Engineer: The target is a DUF222 domain-containing protein from Actinomycetes, possibly just one domain of it: MPGAGYPEDAPLEDTMSTRADHGHELIPRPEPTPEALRAALAVVAPGRLTEMRAGKDEAFAKAVQWQSLSPVQSWVLLWARDIEIARRPDLSTRYVRARADLEHEDPLIAESALRDLGAVLDEAMNV

The starting binder is a nanobody: EVQLVESGGGLVQPGGSLRLSCAASGVTFSDTIMGWFRQAPGKGREFVATHRRSASGTRTNYADSVKGRFTISRDNAGNSVYLQMNSLRAEDTAVYYCLFVNLGPDSGQLVSWYWGQGTQVTVSS

Where do they meet?

Analyst: Mostly along the target's helices. Numbering each chain sequentially, binder V111 and W113 in CDR3 cover a hydrophobic patch including target L114, L117 and L121. In CDR2, R52 and R59 hydrogen-bond to the target's backbone, and R52 forms a salt bridge with target E103. All structures and binding effects here are computed, not measured.

Engineer: Binder L103, in CDR3, rests against target L102, and its backbone hydrogen-bonds to target R99. Does L103D leave binding unchanged?

Analyst: No, predicted binding drops sharply, and no reliable pose emerges. Aspartate probably cannot replace the hydrophobic contact between the leucines.

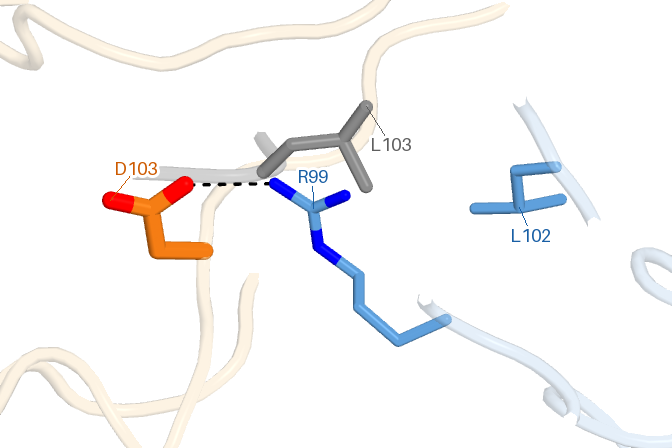
L103D beside target R99 and L102, with the old side chain gray, the new one orange and target residues blue. Here and below, any dashes link polar atoms that lie close in one sampled model; the description keeps to bonds found in a majority of the models.

Engineer: Binder G108, in CDR3, grazes target R48. Is G108H expected to keep, gain or lose binding?

Analyst: Likely to keep it, and glycine stays. The histidine's backbone hydrogen-bonds to target R48 and the pose shifts, perhaps to accommodate the ring.

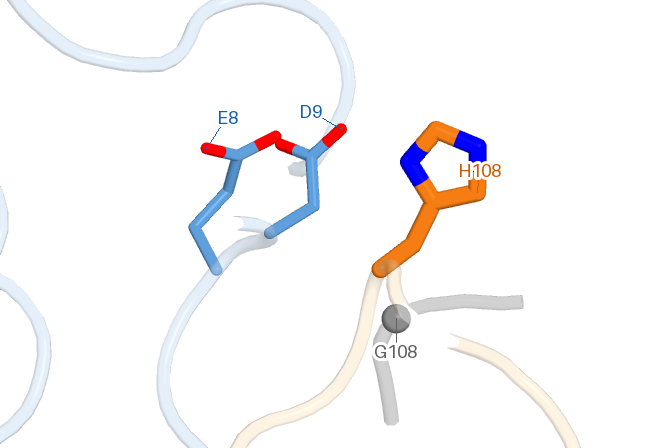
G108H with target E8 and D9.

Engineer: Binder I33, in CDR1, lies against target L114. Would I33F tighten or loosen the grip?

Analyst: Loosen it greatly, in the prediction, leaving no dependable pose. The rigid ring may not fit where isoleucine does.

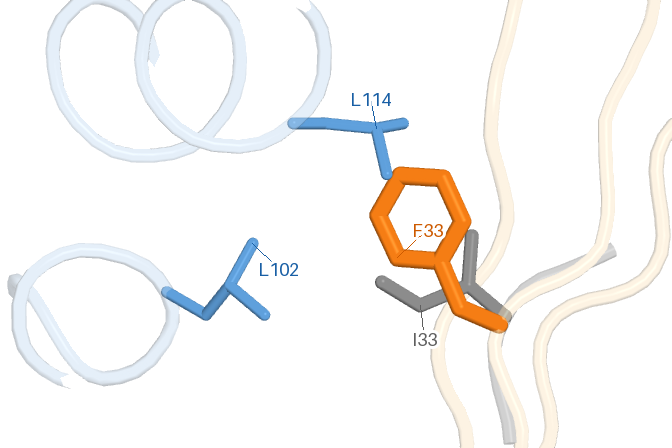
I33F laid onto the earlier design's pose, with target L102 and L114.

Engineer: Binder framework residue L99 only brushes target L114. Does binding survive L99R intact?

Analyst: No, it is predicted to weaken, and the pose becomes uncertain. A charge beside the hydrophobic patch may be costly.

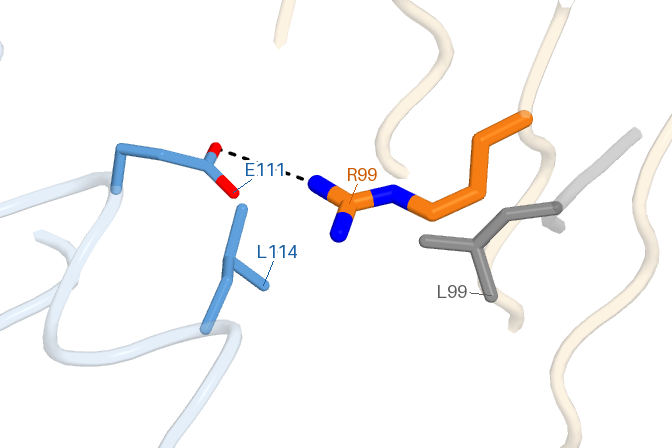
L99R with target E111 and L114.

Engineer: Binder D31, in CDR1, sits near target E103, another negative charge. Does D31Y outperform the best design so far?

Analyst: No, it is expected to underperform. Removing the repulsion might seem helpful, and without a trustworthy pose the contacts cannot explain the loss.

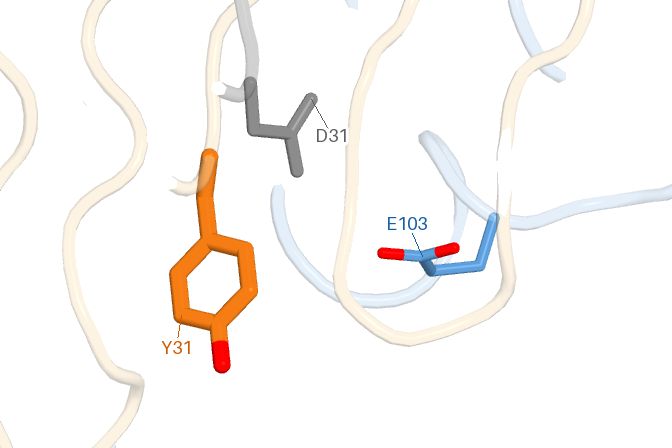
D31Y with target E103.

Engineer: Back at binder I33, against target L114, is there any benefit from I33Y?

Analyst: None. It's a predicted liability, though milder than phenylalanine. The pose is again unresolved, suggesting that aromatic rings suit this spot poorly.

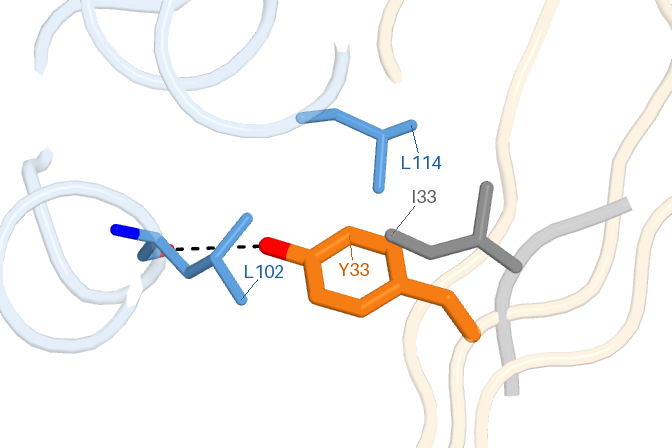
I33Y with target L102 and L114.

Engineer: Binder D106, in CDR3, makes no consistent target contact. Does D106S leave binding unchanged?

Analyst: No, predicted binding goes up, so D106S is carried forward. Serine just skims target R99, but binder L110 gains a backbone hydrogen bond to target E51 and contact with target L78. The benefit may be indirect, through how the loop settles.

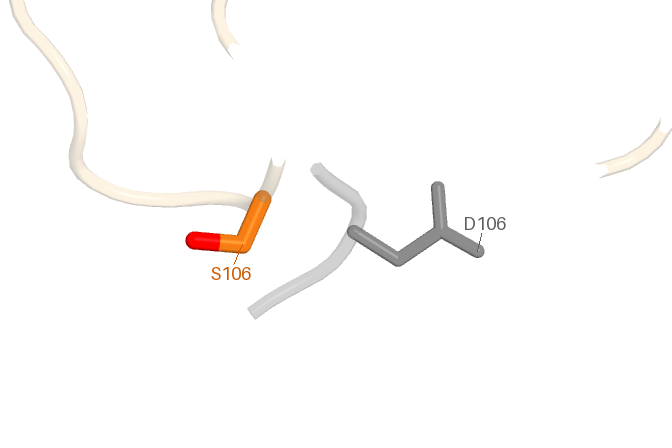
D106S, with no target residue close enough to draw.

Engineer: Neighbouring binder S107 lightly touches target R99. Should S107T keep, gain or lose binding?

Analyst: Likely keep it, and it is not adopted. Threonine has no lasting contact. Binder L110 trades target E51 and L78 for I85 and Y95, and binder V111 gains a backbone hydrogen bond to that tyrosine. These changes may cancel out.

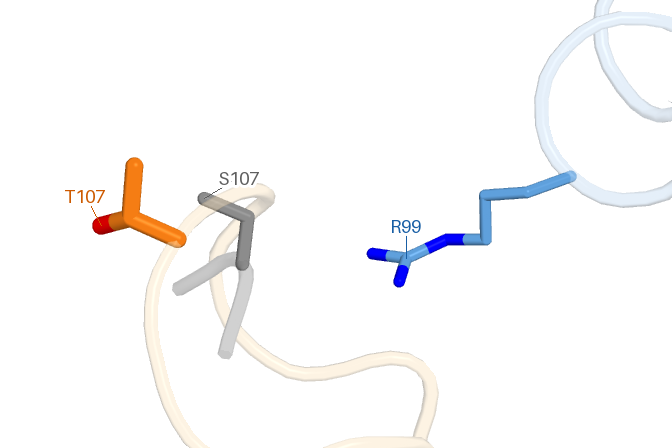
S107T with target R99.

Engineer: Binder G108 now hydrogen-bonds through its backbone to target R48. Would G108L tighten or loosen the grip?

Analyst: Loosen it, as modelled. Leucine keeps the bond and adds packing against that arginine, so the contacts don't explain the decline.

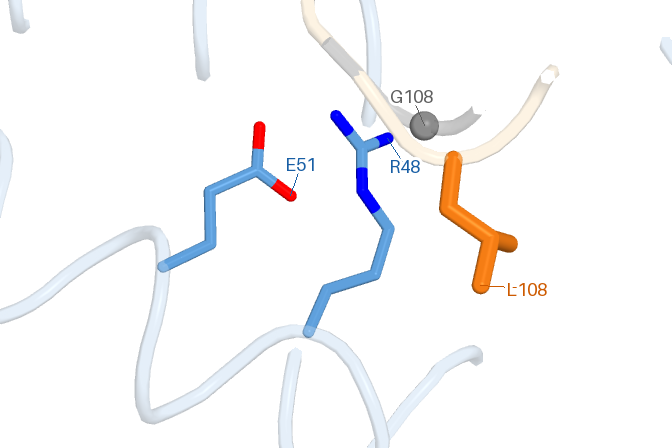
G108L with target R48 and E51.

Engineer: Binder L110, in CDR3, nestles against target L78, W79 and D82, with its backbone bonded to E51. Does binding survive L110V intact?

Analyst: No, predicted binding weakens. Valine instead meets target D82, I85 and Y95. Binder V111 gains contacts with target Y95 and L117, but binder R59, N61 and L103 lose theirs with target H104, P107 and L102, respectively. The shorter side chain may seat the whole binder differently.

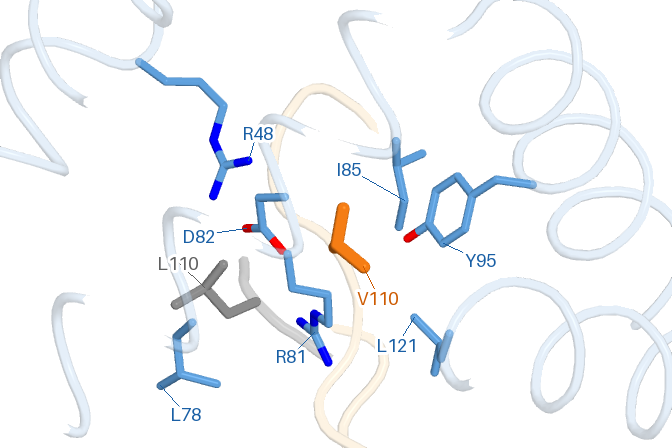
L110V with target R48, L78, R81, D82, I85, Y95 and L121.

Engineer: Binder V111 contacts target Y95, R99 and L121, and its backbone hydrogen-bonds to target R81. Does V111I outperform the best design so far?

Analyst: No, it is predicted to underperform. Isoleucine exchanges target L121 for L117, and binder L110 loses its bond to target E51. Even one extra carbon may displace the loop.

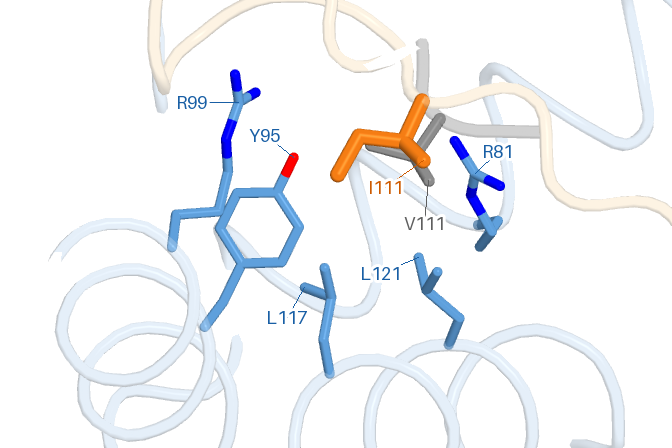
V111I with target R81, Y95, R99, L117 and L121.

Engineer: Is there any benefit from V111Y, replacing that same valine among target Y95, R99 and L121?

Analyst: None. It's a large predicted liability, with no credible pose. Together with isoleucine, this suggests a pocket with little spare room.

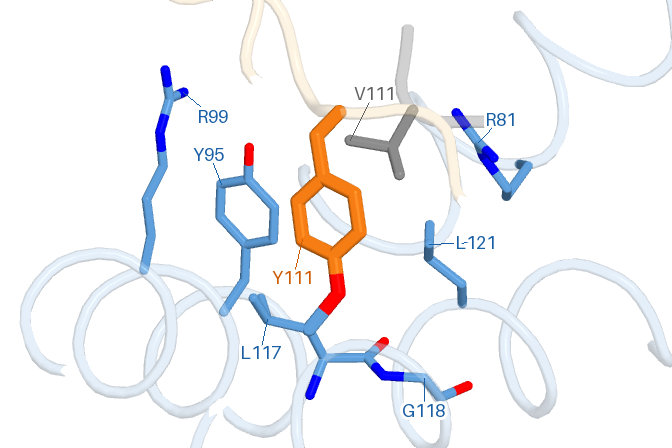
V111Y with target R81, Y95, R99, L117, G118 and L121.

Engineer: Returning to binder L110, against target L78, W79 and D82, does L110W leave binding unchanged?

Analyst: No, computed binding goes down. Tryptophan retains the bond to target E51 and contact with L78 and W79, but loses D82. Since valine also fares worse, leucine's size and shape probably matter.

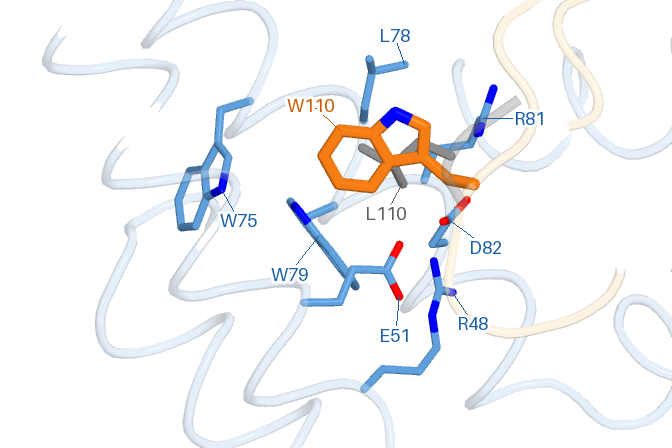
L110W with target R48, E51, W75, L78, W79, R81 and D82.

Engineer: Binder I33 now only grazes target L114. Is I33Q expected to keep, gain or lose binding?

Analyst: Likely to lose a great deal, with no reliable pose. Both polar and aromatic replacements fare badly, so isoleucine's compact hydrophobic shape may matter, perhaps also in supporting the binder's own loops.

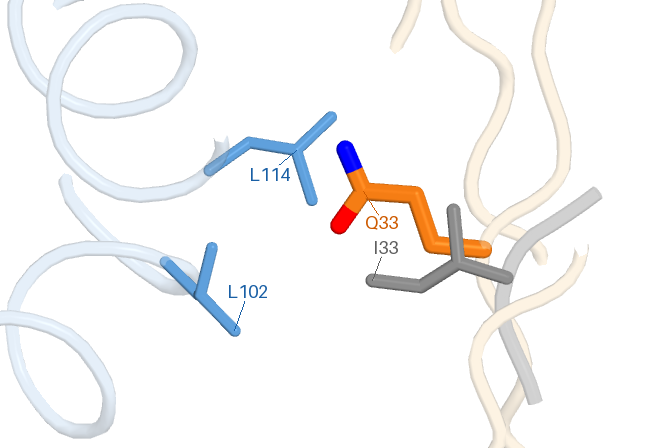
I33Q with target L102 and L114.

Engineer: Binder R59 hydrogen-bonds to the backbone of target L102, E103 and H104. Would R59I tighten or loosen the grip?

Analyst: Loosen it, by prediction. Isoleucine cannot make those bonds and finds no stable contact, which probably explains the loss. Binder G104 gains a backbone bond to target R99, while binder L110 trades target E51 and L78 for I85 and Y95.

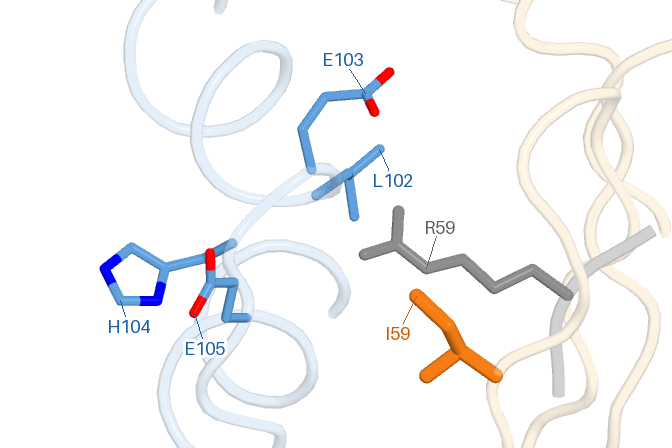
R59I with target L102, E103, H104 and E105.

Engineer: Binder Q109, in CDR3, makes a backbone hydrogen bond to target E51. Does binding survive Q109S intact?

Analyst: Yes, and it is predicted to improve, so Q109S joins D106S. The backbones of binder S109 and S107 both now bond to target R99. A smaller side chain may let the loop approach that arginine.

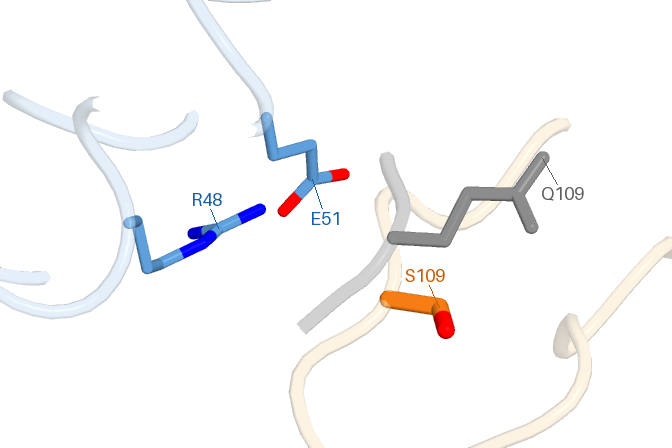
Q109S with target R48 and E51.

Engineer: Binder G108 still has its backbone bond to target R48. Does G108A outperform the best design so far?

Analyst: Yes, it outperforms in predicted binding and is kept. The bond remains, and binder R59 picks up one to the backbone of target L102. Alanine may steady the loop without the bulk of histidine or leucine.

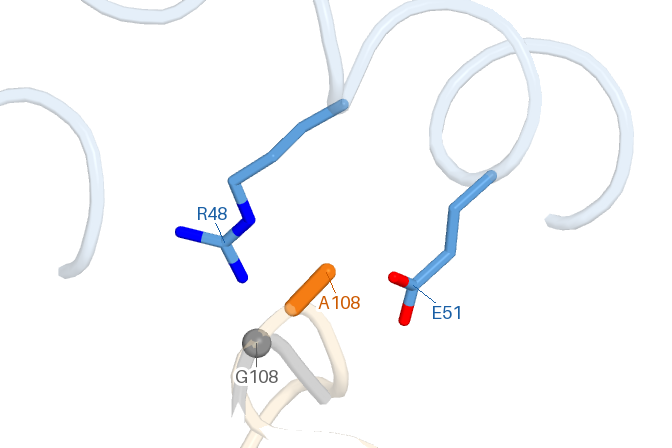
G108A with target R48 and E51.

Engineer: With binder S107 now bonded through its backbone to target R99, is there any benefit from S107T?

Analyst: No predicted benefit and no harm, so serine stays. Threonine keeps the bond, which plausibly depends little on the extra methyl group.

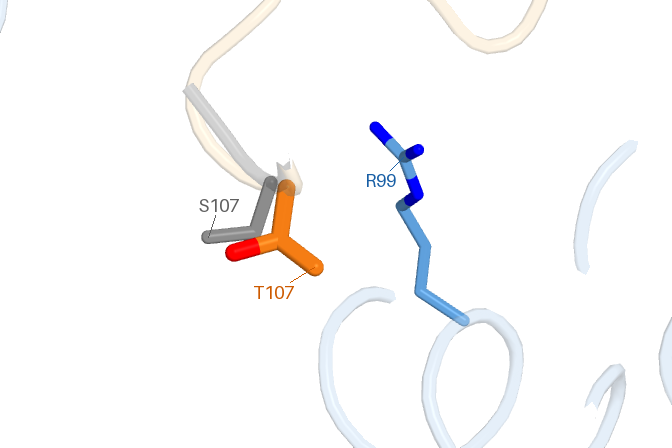
S107T beside target R99.

Engineer: Which variant is best overall?

Analyst: D106S/G108A/Q109S, which has a confidently modelled interface and is predicted to bind far better than the start: EVQLVESGGGLVQPGGSLRLSCAASGVTFSDTIMGWFRQAPGKGREFVATHRRSASGTRTNYADSVKGRFTISRDNAGNSVYLQMNSLRAEDTAVYYCLFVNLGPSSASLVSWYWGQGTQVTVSS

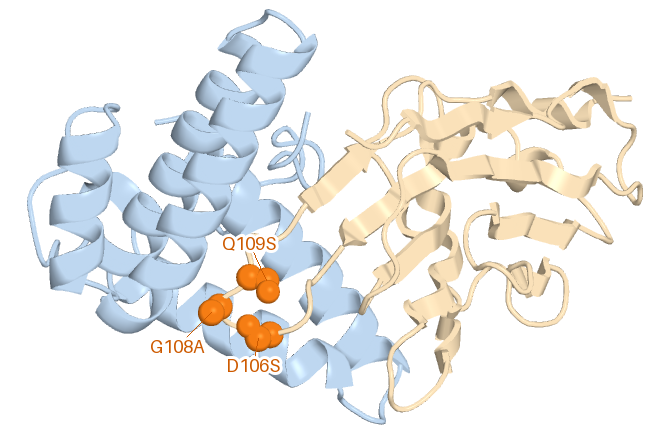
The whole final complex, with the target pale blue, the binder pale orange and the mutated side chains as orange spheres.

Engineer: What does this target want from a binder?

Analyst: The predictions favor closely fitted aliphatic side chains: binder I33 on target L114, L103 on target L102, L110 on target L78 and W79, and V111 on target L121. They also favor arginine at binder 59, donating hydrogen bonds to the target's backbone. Binder R52 and W113 contribute a salt bridge and broad packing, though no mutation tests them.

In CDR3, they favor small residues, serine at 106 and 109 and alanine at 108, probably helping the loop's backbone reach target R48, E51 and R99. Binder 107 accepts serine or threonine.

On the binder, they argue against aspartate at 103, arginine at 99, tyrosine at 31, aromatics or glutamine at 33, leucine at 108, shrinking or enlarging L110, and enlarging V111.